Designing an antibody Fv against a HicB-like antitoxin

An aspartate on a beta strand, with two more acidic side chains nearby and a small hydrophobic patch alongside, marks this site on the target, a HicB-like antitoxin domain-containing protein from Hyphomicrobiales. Nothing here is measured: structures and binding effects alike are computational predictions.

Target sequence: MEYTYQAKLESDPDGGFIVTFPDVPEAITAGENRAEALENAVEALGLALRSYPMRGLPLPMPQQYKDLVEVTVDAWNALKLAVVEAFNEANITKTELAHRLGKKETEARRILDPNYPTKLQTLEQALSVLGKQVVITIKDAA

Starting Fv: VH: QITLKESGPTLVKPTQTLTLTCTVSGFRVRFNDIHWIRQPPGKALEWLGVIQFLDIKRYNAAFMSRLTITKDNSKNQVVLTMNNMDPVDTATYYCARSKQTKGAFDYWGQGTLVTVSS VL: DIQMTQSPSSLSASVGDRVTITCKASQDIGFFLAWYQQKPGKAPKLLIYDSFRRPTGVPDRFSGSGYGTDFTFTISSLQPEDIATYFCQQNLSPPYTFGQGTKLEIK

A model of the two together, with the target as the first chain:
């Protein structure tokens, strides 16, 4: 599971950029310079992707585009989205997830709420009981 | 350095139109959301509306019939127009910035007190 | 509209005290809550956003917590310069609404 989508950066004649995602139309942002625009794009992408499980929809399929920039969500959004996807894939109840975690059903509902700020350790535990192992890869910033 | 400054008349008669200008430095209104918020003396803050970096305008329904927000990207200014002023509209008026699509206001102007009286 | 109710309306405390202010939303707002400090005659200053996050430059004695409808703002060790009125604000959806404020005084 990798949450990377291509972004189109359109420059402004006076400097700055508008950022759009062909595969995630809800994600649109801007910045005064390239670095700010890309930072805002990470945030906008995370927010937009979380809206899909809120609406009961699968995440958009990332496509390959010529001359676009790759943007990956931050670690928290990646783990939260992975938990929601792994839960849906496991085809179990929220009660069963809570049982596997040794937690109350209300806590399992919070973990599965895309917008609830679950701690990273709890997200990792949820992935573990859903049969997922987290592997972290560090790449050079291009 | 990021600054916002409200300017305009400080005294308005009932039924007149208020026009306030927010002049911005250190960032461009083209790429940011600018809000108008007021504070009646001794009362809570009231959000009036926003003009977003995508030029979308949103108004508080309580003021929507009297309220217009516009911007001039070349002058780095946002203008509030509020028709049919009443003494209950006496307040300090602020302009404030939020990051795009967020409603938390990270930079505020100093505010300008507008008094509505005969 | 989402109503924001703060408690208490006023508070007196000594330097070094732990201060706690609460805010209740009339409906579930997730973590979309901010806290502001307003000193007399001045504009509000953002202290906390997203319920618990501090902007760069805000001292770490200021903290927030909560999710859904019940939120807490804390000053871990009150300083003389913290005399102000404190406001919560929901930013889930327009109109963005504010609590009535909590006036903090130093005794």
């Amino acid at each position: 599971m990798e949450y990377t989508y291509q972004a189109k950066l359109e420059s402004d004649p006076d400097g700055g950029f508008i950022v759009t995602f062909p595969d995630v139309p809800e994600a649109i942002t801007a910045g005064e310079n390239r670095a700010e625009a890309l930072e805002n794009a990470v945030e906008a992408l995370g927010l937009a992707l979380r809206s899909y499980p809120m609406r009961g929809l699968p995440l958009p399929m990332p496509q390959q585009y010529k001359d676009l920039v790759e943007v990956t969500v931050d670690a928290w959004n990646a783990l939260k989205l992975a938990v929601v996807e792994a839960f849906n894939e496991a085809n179990i109840t929220k009660t069963e997830l809570a049982h596997r975690l040794g937690k109350k059903e209300t806590e399992a509902r919070r973990i599965l709420d895309p917008n609830y700020p679950t701690k990273l350790q709890t997200l990792e535990q949820a992935l573990s009981v859903l049969g997922k192992q987290v592997v972290i890869t560090i790449k050079d910033a291009a | 350095q990021i600054t916002l400054k409200e300017s305009g008349p400080t005294l308005v008669k009932p039924t007149q139109t208020l026009t306030l200008t927010c002049t911005v430095s250190g960032f461009r209104v083209r790429f940011n959301d600018i809000h108008w918020i007021r504070q009646p003396p001794g009362k809570a803050l009231e959000w009036l509306g926003v003009i977003q970096f995508l030029d979308i305008k949103r108004y508080n329904a309580a003021f929507m019939s009297r309220l217009t927000i516009t911007k001039d990207n070349s002058k780095n200014q946002v203008v509030l127009t509020m028709n049919n002023m009443d003494p209950v509209d006496t307040a300090t008026y602020y302009c404030a910035r939020s990051k795009q699509t967020k409603g938390a206001f990270d930079y505020w102007g100093q505010g300008t007190l507008v008094t509505v009286s005969s | 509209d989402i109503q924001m109710t703060q408690s208490p309306s006023s508070l007196s405390a000594s330097v070094g005290d732990r201060v706690t202010i609460t805010c209740k939303a009339s409906q579930d707002i997730g973590f979309f809550l901010a806290w502001y400090q307003q000193k007399p005659g001045k504009a509000p200053k953002l202290l906390i956003y997203d319920s618990f996050r501090r902007p760069t430059g805000v001292p770490d004695r200021f903290s927030g917590s909560g999710y859904g409808t019940d939120f807490t703002f804390t000053i871990s060790s009150l300083q003389p310069e913290d005399i102000a009125t404190y406001f919560c604000q929901q930013n889930l959806s327009p109109p963005y609404t504010f609590g009535q404020g909590t006036k903090l005084e130093i005794k």

Numbering runs sequentially along each chain, without an antibody scheme. That aspartate is target Asp12, and it starts out paired with heavy-chain Arg28 and Arg30. Heavy-chain Phe31, Phe53 and Gln100 gather around target Ala30, while heavy-chain Lys102 reaches Glu43 on a target helix. Light-chain aromatics cover the target loop from Asp113 to Pro117. Each round mutates the template, meaning the best design so far, and is judged against it.

Round 1. According to the prediction, heavy-chain R30K probably makes the binder worse at holding the target. Arg30, in CDR-H1, forms a salt bridge with target Asp12, whereas the lysine cannot be placed reliably. The charge is unchanged, so arginine's longer reach or forked hydrogen-bonding group may matter. The template keeps Arg30.

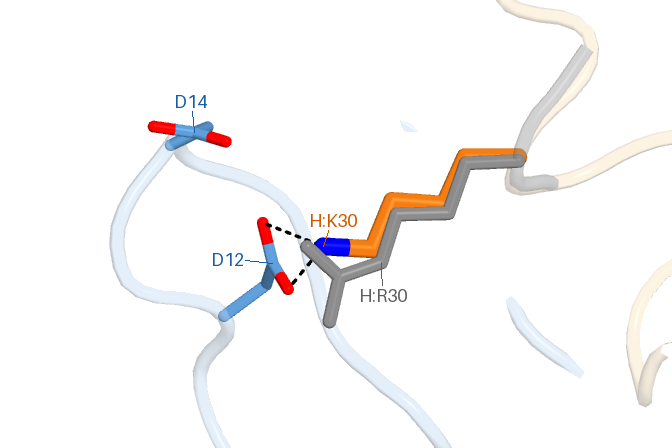
Heavy-chain R30K, with the old side chain in gray, the new one in orange, and target Asp12 and Asp14 in blue. These views use one predicted model apiece and draw its polar contacts as dashes; the text follows the consensus of the predictions, so the two can differ.

Round 2. The thing to know about heavy-chain F53W with light-chain F31Y is that the pair leaves the predicted interaction about where it was. In CDR-H2, tryptophan covers target Ile28, Thr29 and Ala30 just as phenylalanine does. In CDR-L1, tyrosine stays against target Asn115 and Pro117 and adds a hydrogen bond to Arg50. Small gains and losses elsewhere, including heavy-chain Leu54 leaving target Ile28, may cancel out. Neither mutation is kept.

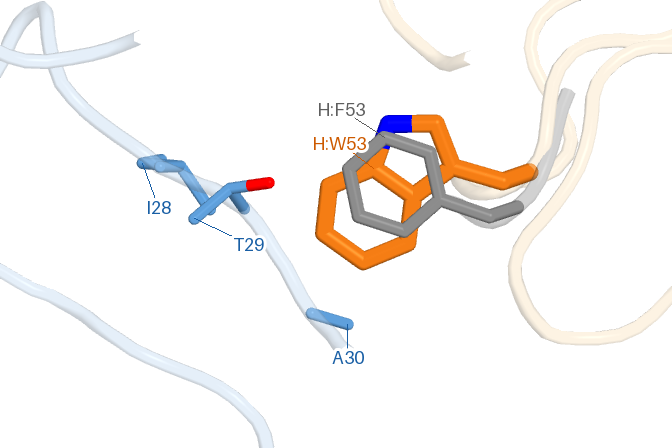
Heavy-chain F53W beside target Ile28, Thr29 and Ala30.

Round 3. Owing to heavy-chain R28D, the modelled complex weakens. Arg28, in CDR-H1, bridges target Asp12 and Glu32 and hydrogen-bonds to the backbone of Asp14 and Gly15. The aspartate's position is uncertain, but it would presumably be repelled by these acids. Arg28 stays.

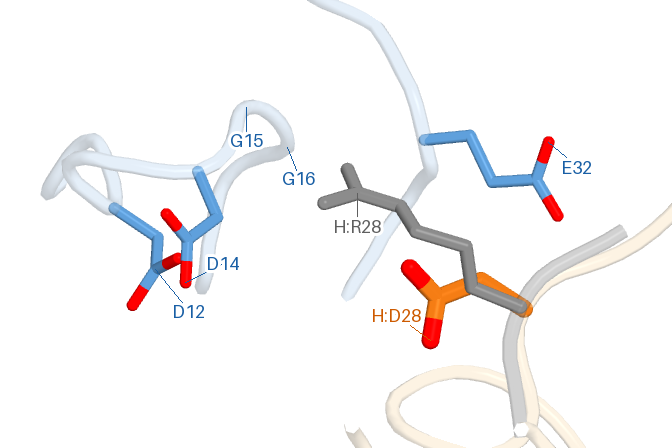
Heavy-chain R28D with target Asp12, Asp14, Gly15, Gly16 and Glu32.

Round 4. The computed interaction between the target and the heavy-chain Q100Y variant suffers. Gln100, in CDR-H3, lies along a target strand, hydrogen-bonding to Thr29 and the backbone of Ala30. The model gives tyrosine no dependable position, and its ring likely cannot reproduce the slender amide's bonds. The mutation is dropped.

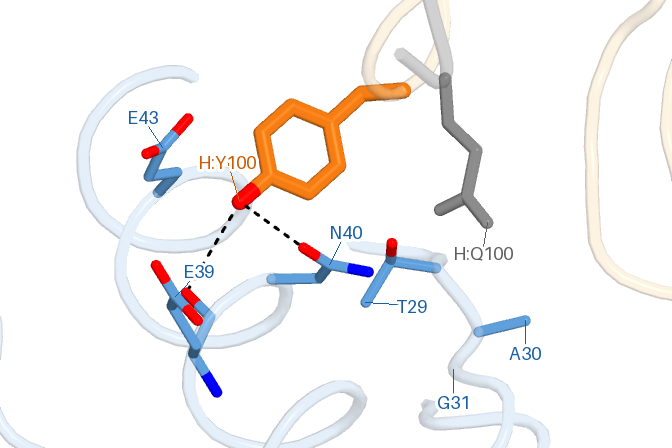
Heavy-chain Q100Y with target residues including Thr29, Ala30, Asn40 and Glu43.

Round 5. Heavy-chain D33H is predicted to make the binder no better or worse at holding the target. Neither residue at this CDR-H1 position engages the target consistently. Heavy-chain Thr101 picks up contacts with target Glu43 and Ala44, to no evident benefit, and the template is unchanged.

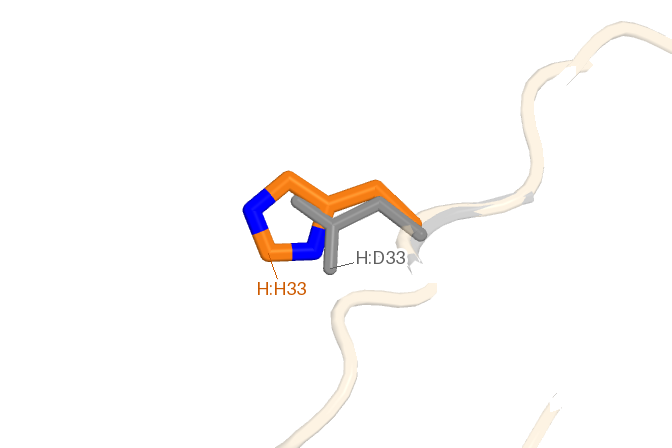
Heavy-chain D33H, with no target residue near enough to draw.

Round 6. Taken together, heavy-chain F31G and K99D greatly weaken the predicted interaction. Phe31, in CDR-H1, nestles among target Asp12, Gly16, Ile18, Ala30 and Glu32, while Lys99, in CDR-H3, has no lasting contact. Neither replacement can be located with confidence. Losing the ring is a plausible cause, but so is adding negative charge near an acidic surface, and this round cannot separate them. Both are discarded.

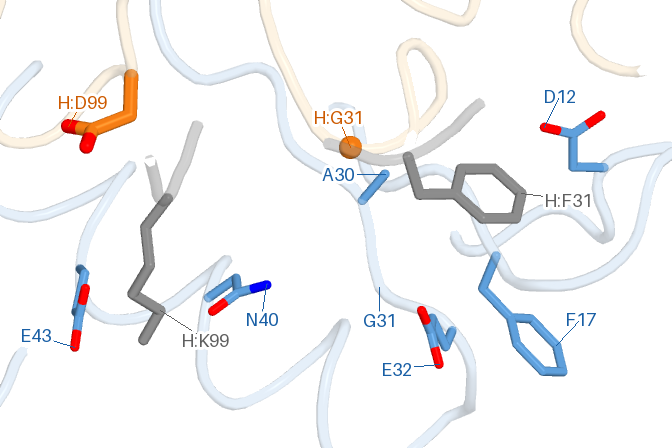
Heavy-chain F31G and K99D with target residues including Asp12, Ala30, Glu32 and Glu43.

Round 7. With light-chain F52I, the modelled complex holds about as well as before. Phe52, in CDR-L2, rests on target Pro117, and isoleucine gives up that contact, which suggests it contributes little. The template retains Phe52.

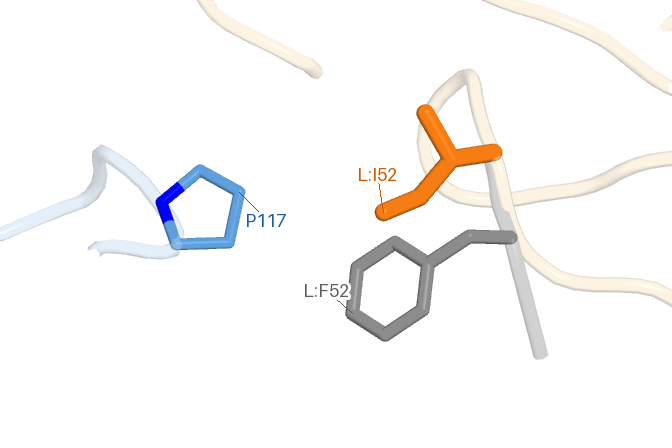
Light-chain F52I beside target Pro117.

Round 8. The predicted interaction between the target and the variant carrying heavy-chain F31Y and T101S benefits. Tyr31 preserves the phenylalanine's packing and adds hydrogen bonds to target Asp12, Asp14 and the Gly16 backbone. In CDR-H3, Ser101 only grazes target Leu47, where threonine has no regular partner. Nearby, heavy-chain Arg28 trades its salt bridge with target Glu32 for one with Asp14, and heavy-chain Phe53 reaches target Ile18. A hydroxyl among carboxylates is an attractive explanation, but neither mutation is tested alone. Both enter the template.

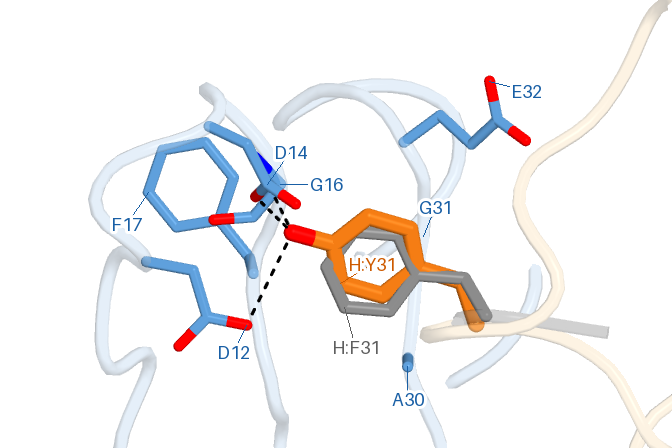
Heavy-chain F31Y with target residues including Asp12, Asp14, Gly16 and Glu32.

Round 9. According to the prediction, heavy-chain Y31N makes the binder far worse at holding the target. Tyr31 both covers target Ile18 and Ala30 and bonds to the two aspartates. Asparagine, whose placement is unresolved, is probably too small to do both jobs. Tyr31 stays.

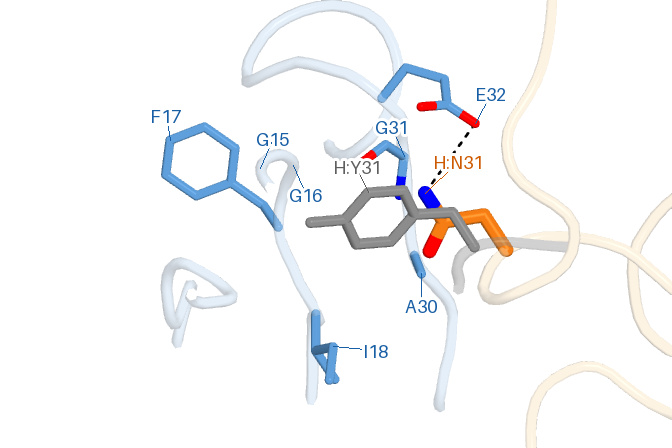
Heavy-chain Y31N with target residues including Gly16, Ile18, Ala30 and Glu32.

Round 10. The thing to know about heavy-chain N32G is that it sharply weakens the computed interaction. Asn32 merely brushes target Glu32, and the glycine has no trustworthy position, so contacts do not explain so large a loss. Glycine may loosen CDR-H1 next to Tyr31. The template keeps Asn32.

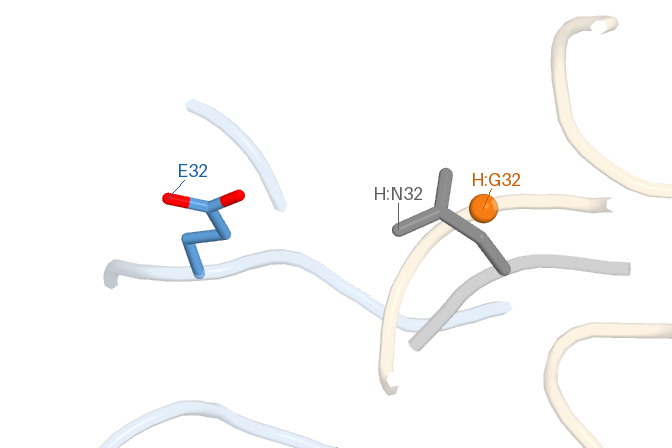
Heavy-chain N32G beside target Glu32.

Round 11. Owing to heavy-chain F53E, the modelled complex weakens greatly. Phe53 lies over target Ile18, Ile28, Thr29 and Ala30, and glutamate finds no clear seat there. Since tryptophan is tolerated in round 2, this largely nonpolar patch seems to suit an aromatic ring and to penalize a buried charge. Phe53 remains.

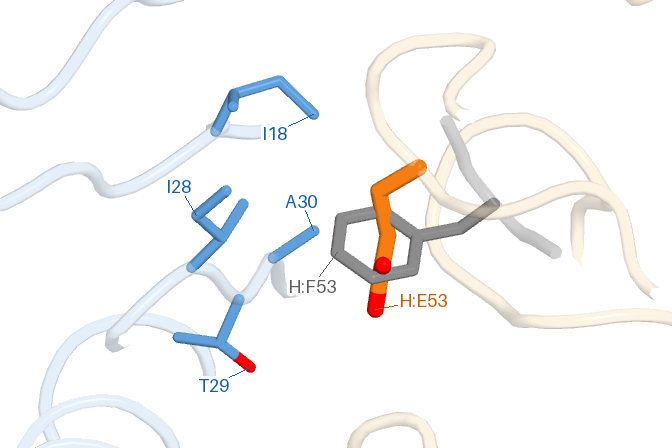
Heavy-chain F53E with target Ile18, Ile28, Thr29 and Ala30.

Round 12. The predicted interaction between the target and the light-chain F31M variant is essentially unaffected. Methionine leans on target Asn115 as phenylalanine does, with minor rearrangements elsewhere, so a ring appears optional here. The mutation is not carried forward.

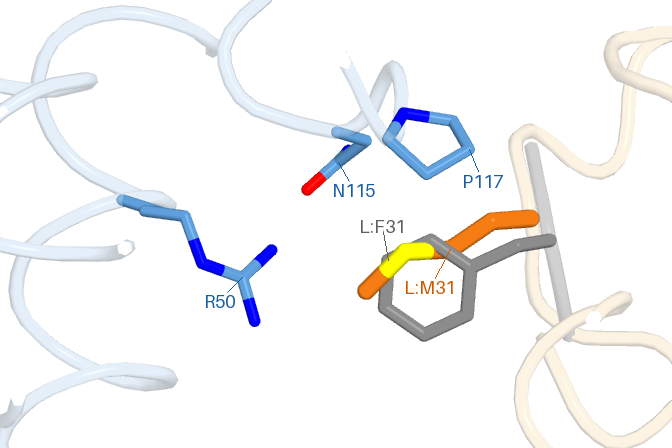
Light-chain F31M with target Arg50, Asn115 and Pro117.

Round 13. Light-chain G30L is predicted to make the binder better at holding the target. Glycine at this CDR-L1 position makes no sustained contact, whereas leucine settles against target Asn115, plausibly filling unused space. Heavy-chain Arg28 also regains its salt bridge with target Glu32, although heavy-chain Tyr31 and light-chain Tyr67 lose hydrogen bonds to the target backbone. Leu30 joins the template.

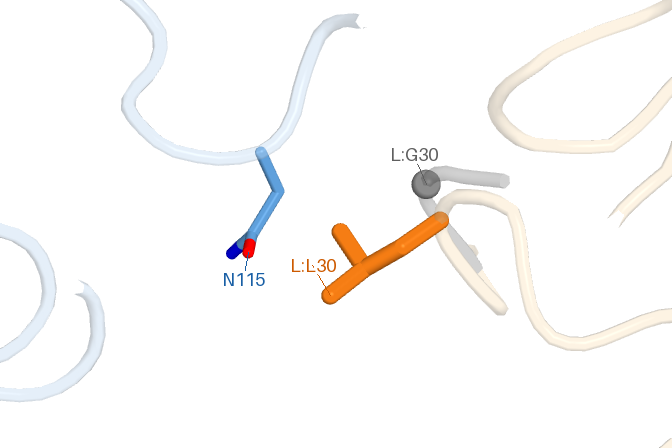
Light-chain G30L beside target Asn115.

Round 14. Tried again on the current template, heavy-chain Q100Y weakens the computed interaction. Glutamine's hydrogen bond to target Thr29 and its contact with Ala30 disappear, and tyrosine only skims Glu43. Heavy-chain Lys102 also loses its salt bridge to that glutamate, suggesting that the ring both misses the strand and disturbs a neighbor. Gln100 stays.

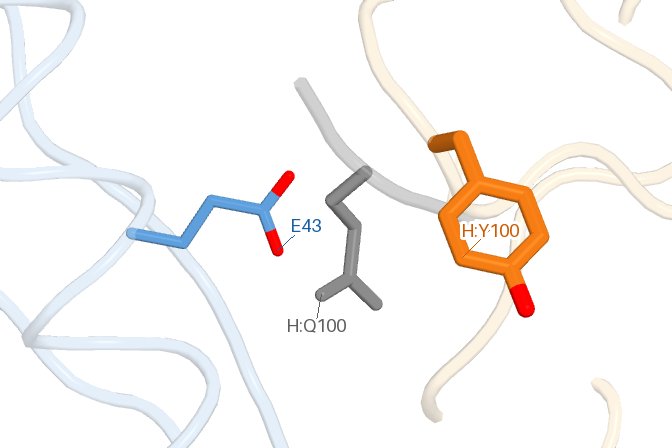
Heavy-chain Q100Y near target Glu43, with the old binder laid onto the new pose.

Round 15. With heavy-chain R30N, the modelled complex becomes much weaker. The salt bridge to target Asp12 gives way to a neutral hydrogen bond to Asp14, and heavy-chain Arg28 loses contacts with target Asp14 and Glu32. Read alongside the lysine of round 1, this suggests that both arginine's charge and its shape count. Arg30 is retained.

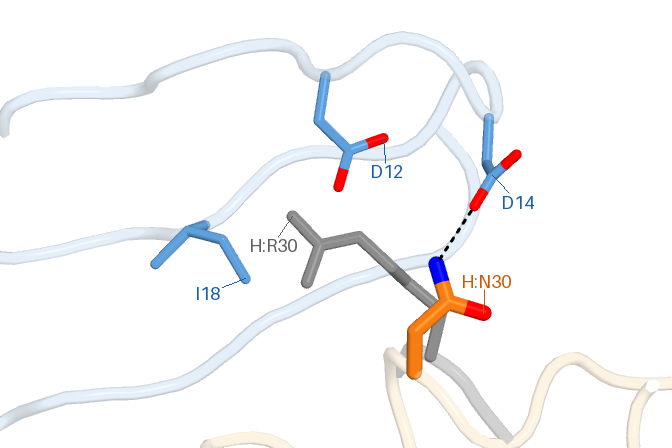
Heavy-chain R30N with target Asp12, Asp14 and Ile18.

Round 16. The predicted interaction between the target and the heavy-chain K102R variant benefits. Both side chains form a salt bridge from CDR-H3 to target Glu43, so the contacts alone do not account for the gain. Arginine's flat guanidinium may meet the carboxylate with better geometry. The mutation is kept.

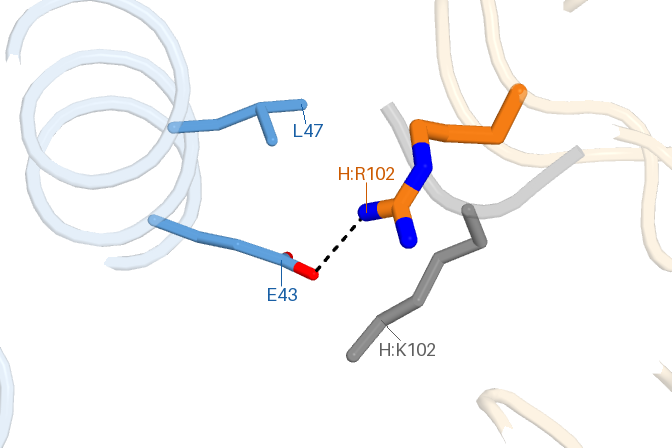
Heavy-chain K102R with target Glu43 and Leu47.

The best design overall carries heavy-chain F31Y, T101S and K102R with light-chain G30L. It is predicted to hold the target far better than the starting Fv, through a confidently modelled interface.

Final Fv: VH: QITLKESGPTLVKPTQTLTLTCTVSGFRVRYNDIHWIRQPPGKALEWLGVIQFLDIKRYNAAFMSRLTITKDNSKNQVVLTMNNMDPVDTATYYCARSKQSRGAFDYWGQGTLVTVSS VL: DIQMTQSPSSLSASVGDRVTITCKASQDILFFLAWYQQKPGKAPKLLIYDSFRRPTGVPDRFSGSGYGTDFTFTISSLQPEDIATYFCQQNLSPPYTFGQGTKLEIK

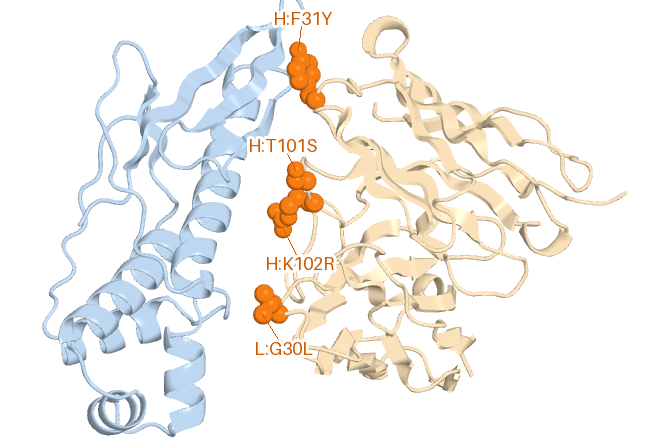
The whole final complex, with the target in pale blue, the binder in pale orange and the side chains that differ from the start as orange spheres.

Against this target, the predictions favor arginines facing the acids: heavy-chain Arg28 and Arg30 at the target's Asp12, Asp14 and Glu32 cluster, and heavy-chain Arg102 at target Glu43. Over the strands, they favor an aromatic ring at heavy-chain 53, glutamine at heavy-chain 100, and tyrosine at heavy-chain 31, whose gain is seen only together with Ser101. The light chain looks more forgiving at positions 31 and 52, and benefits from leucine at 30 against target Asn115. Its framework Tyr67 covers the same loop but is untested. What the predictions discourage lies in the heavy chain: acids at 28 or 53, shorter side chains at 30 or 31, a bulky ring at 100, and glycine at 32.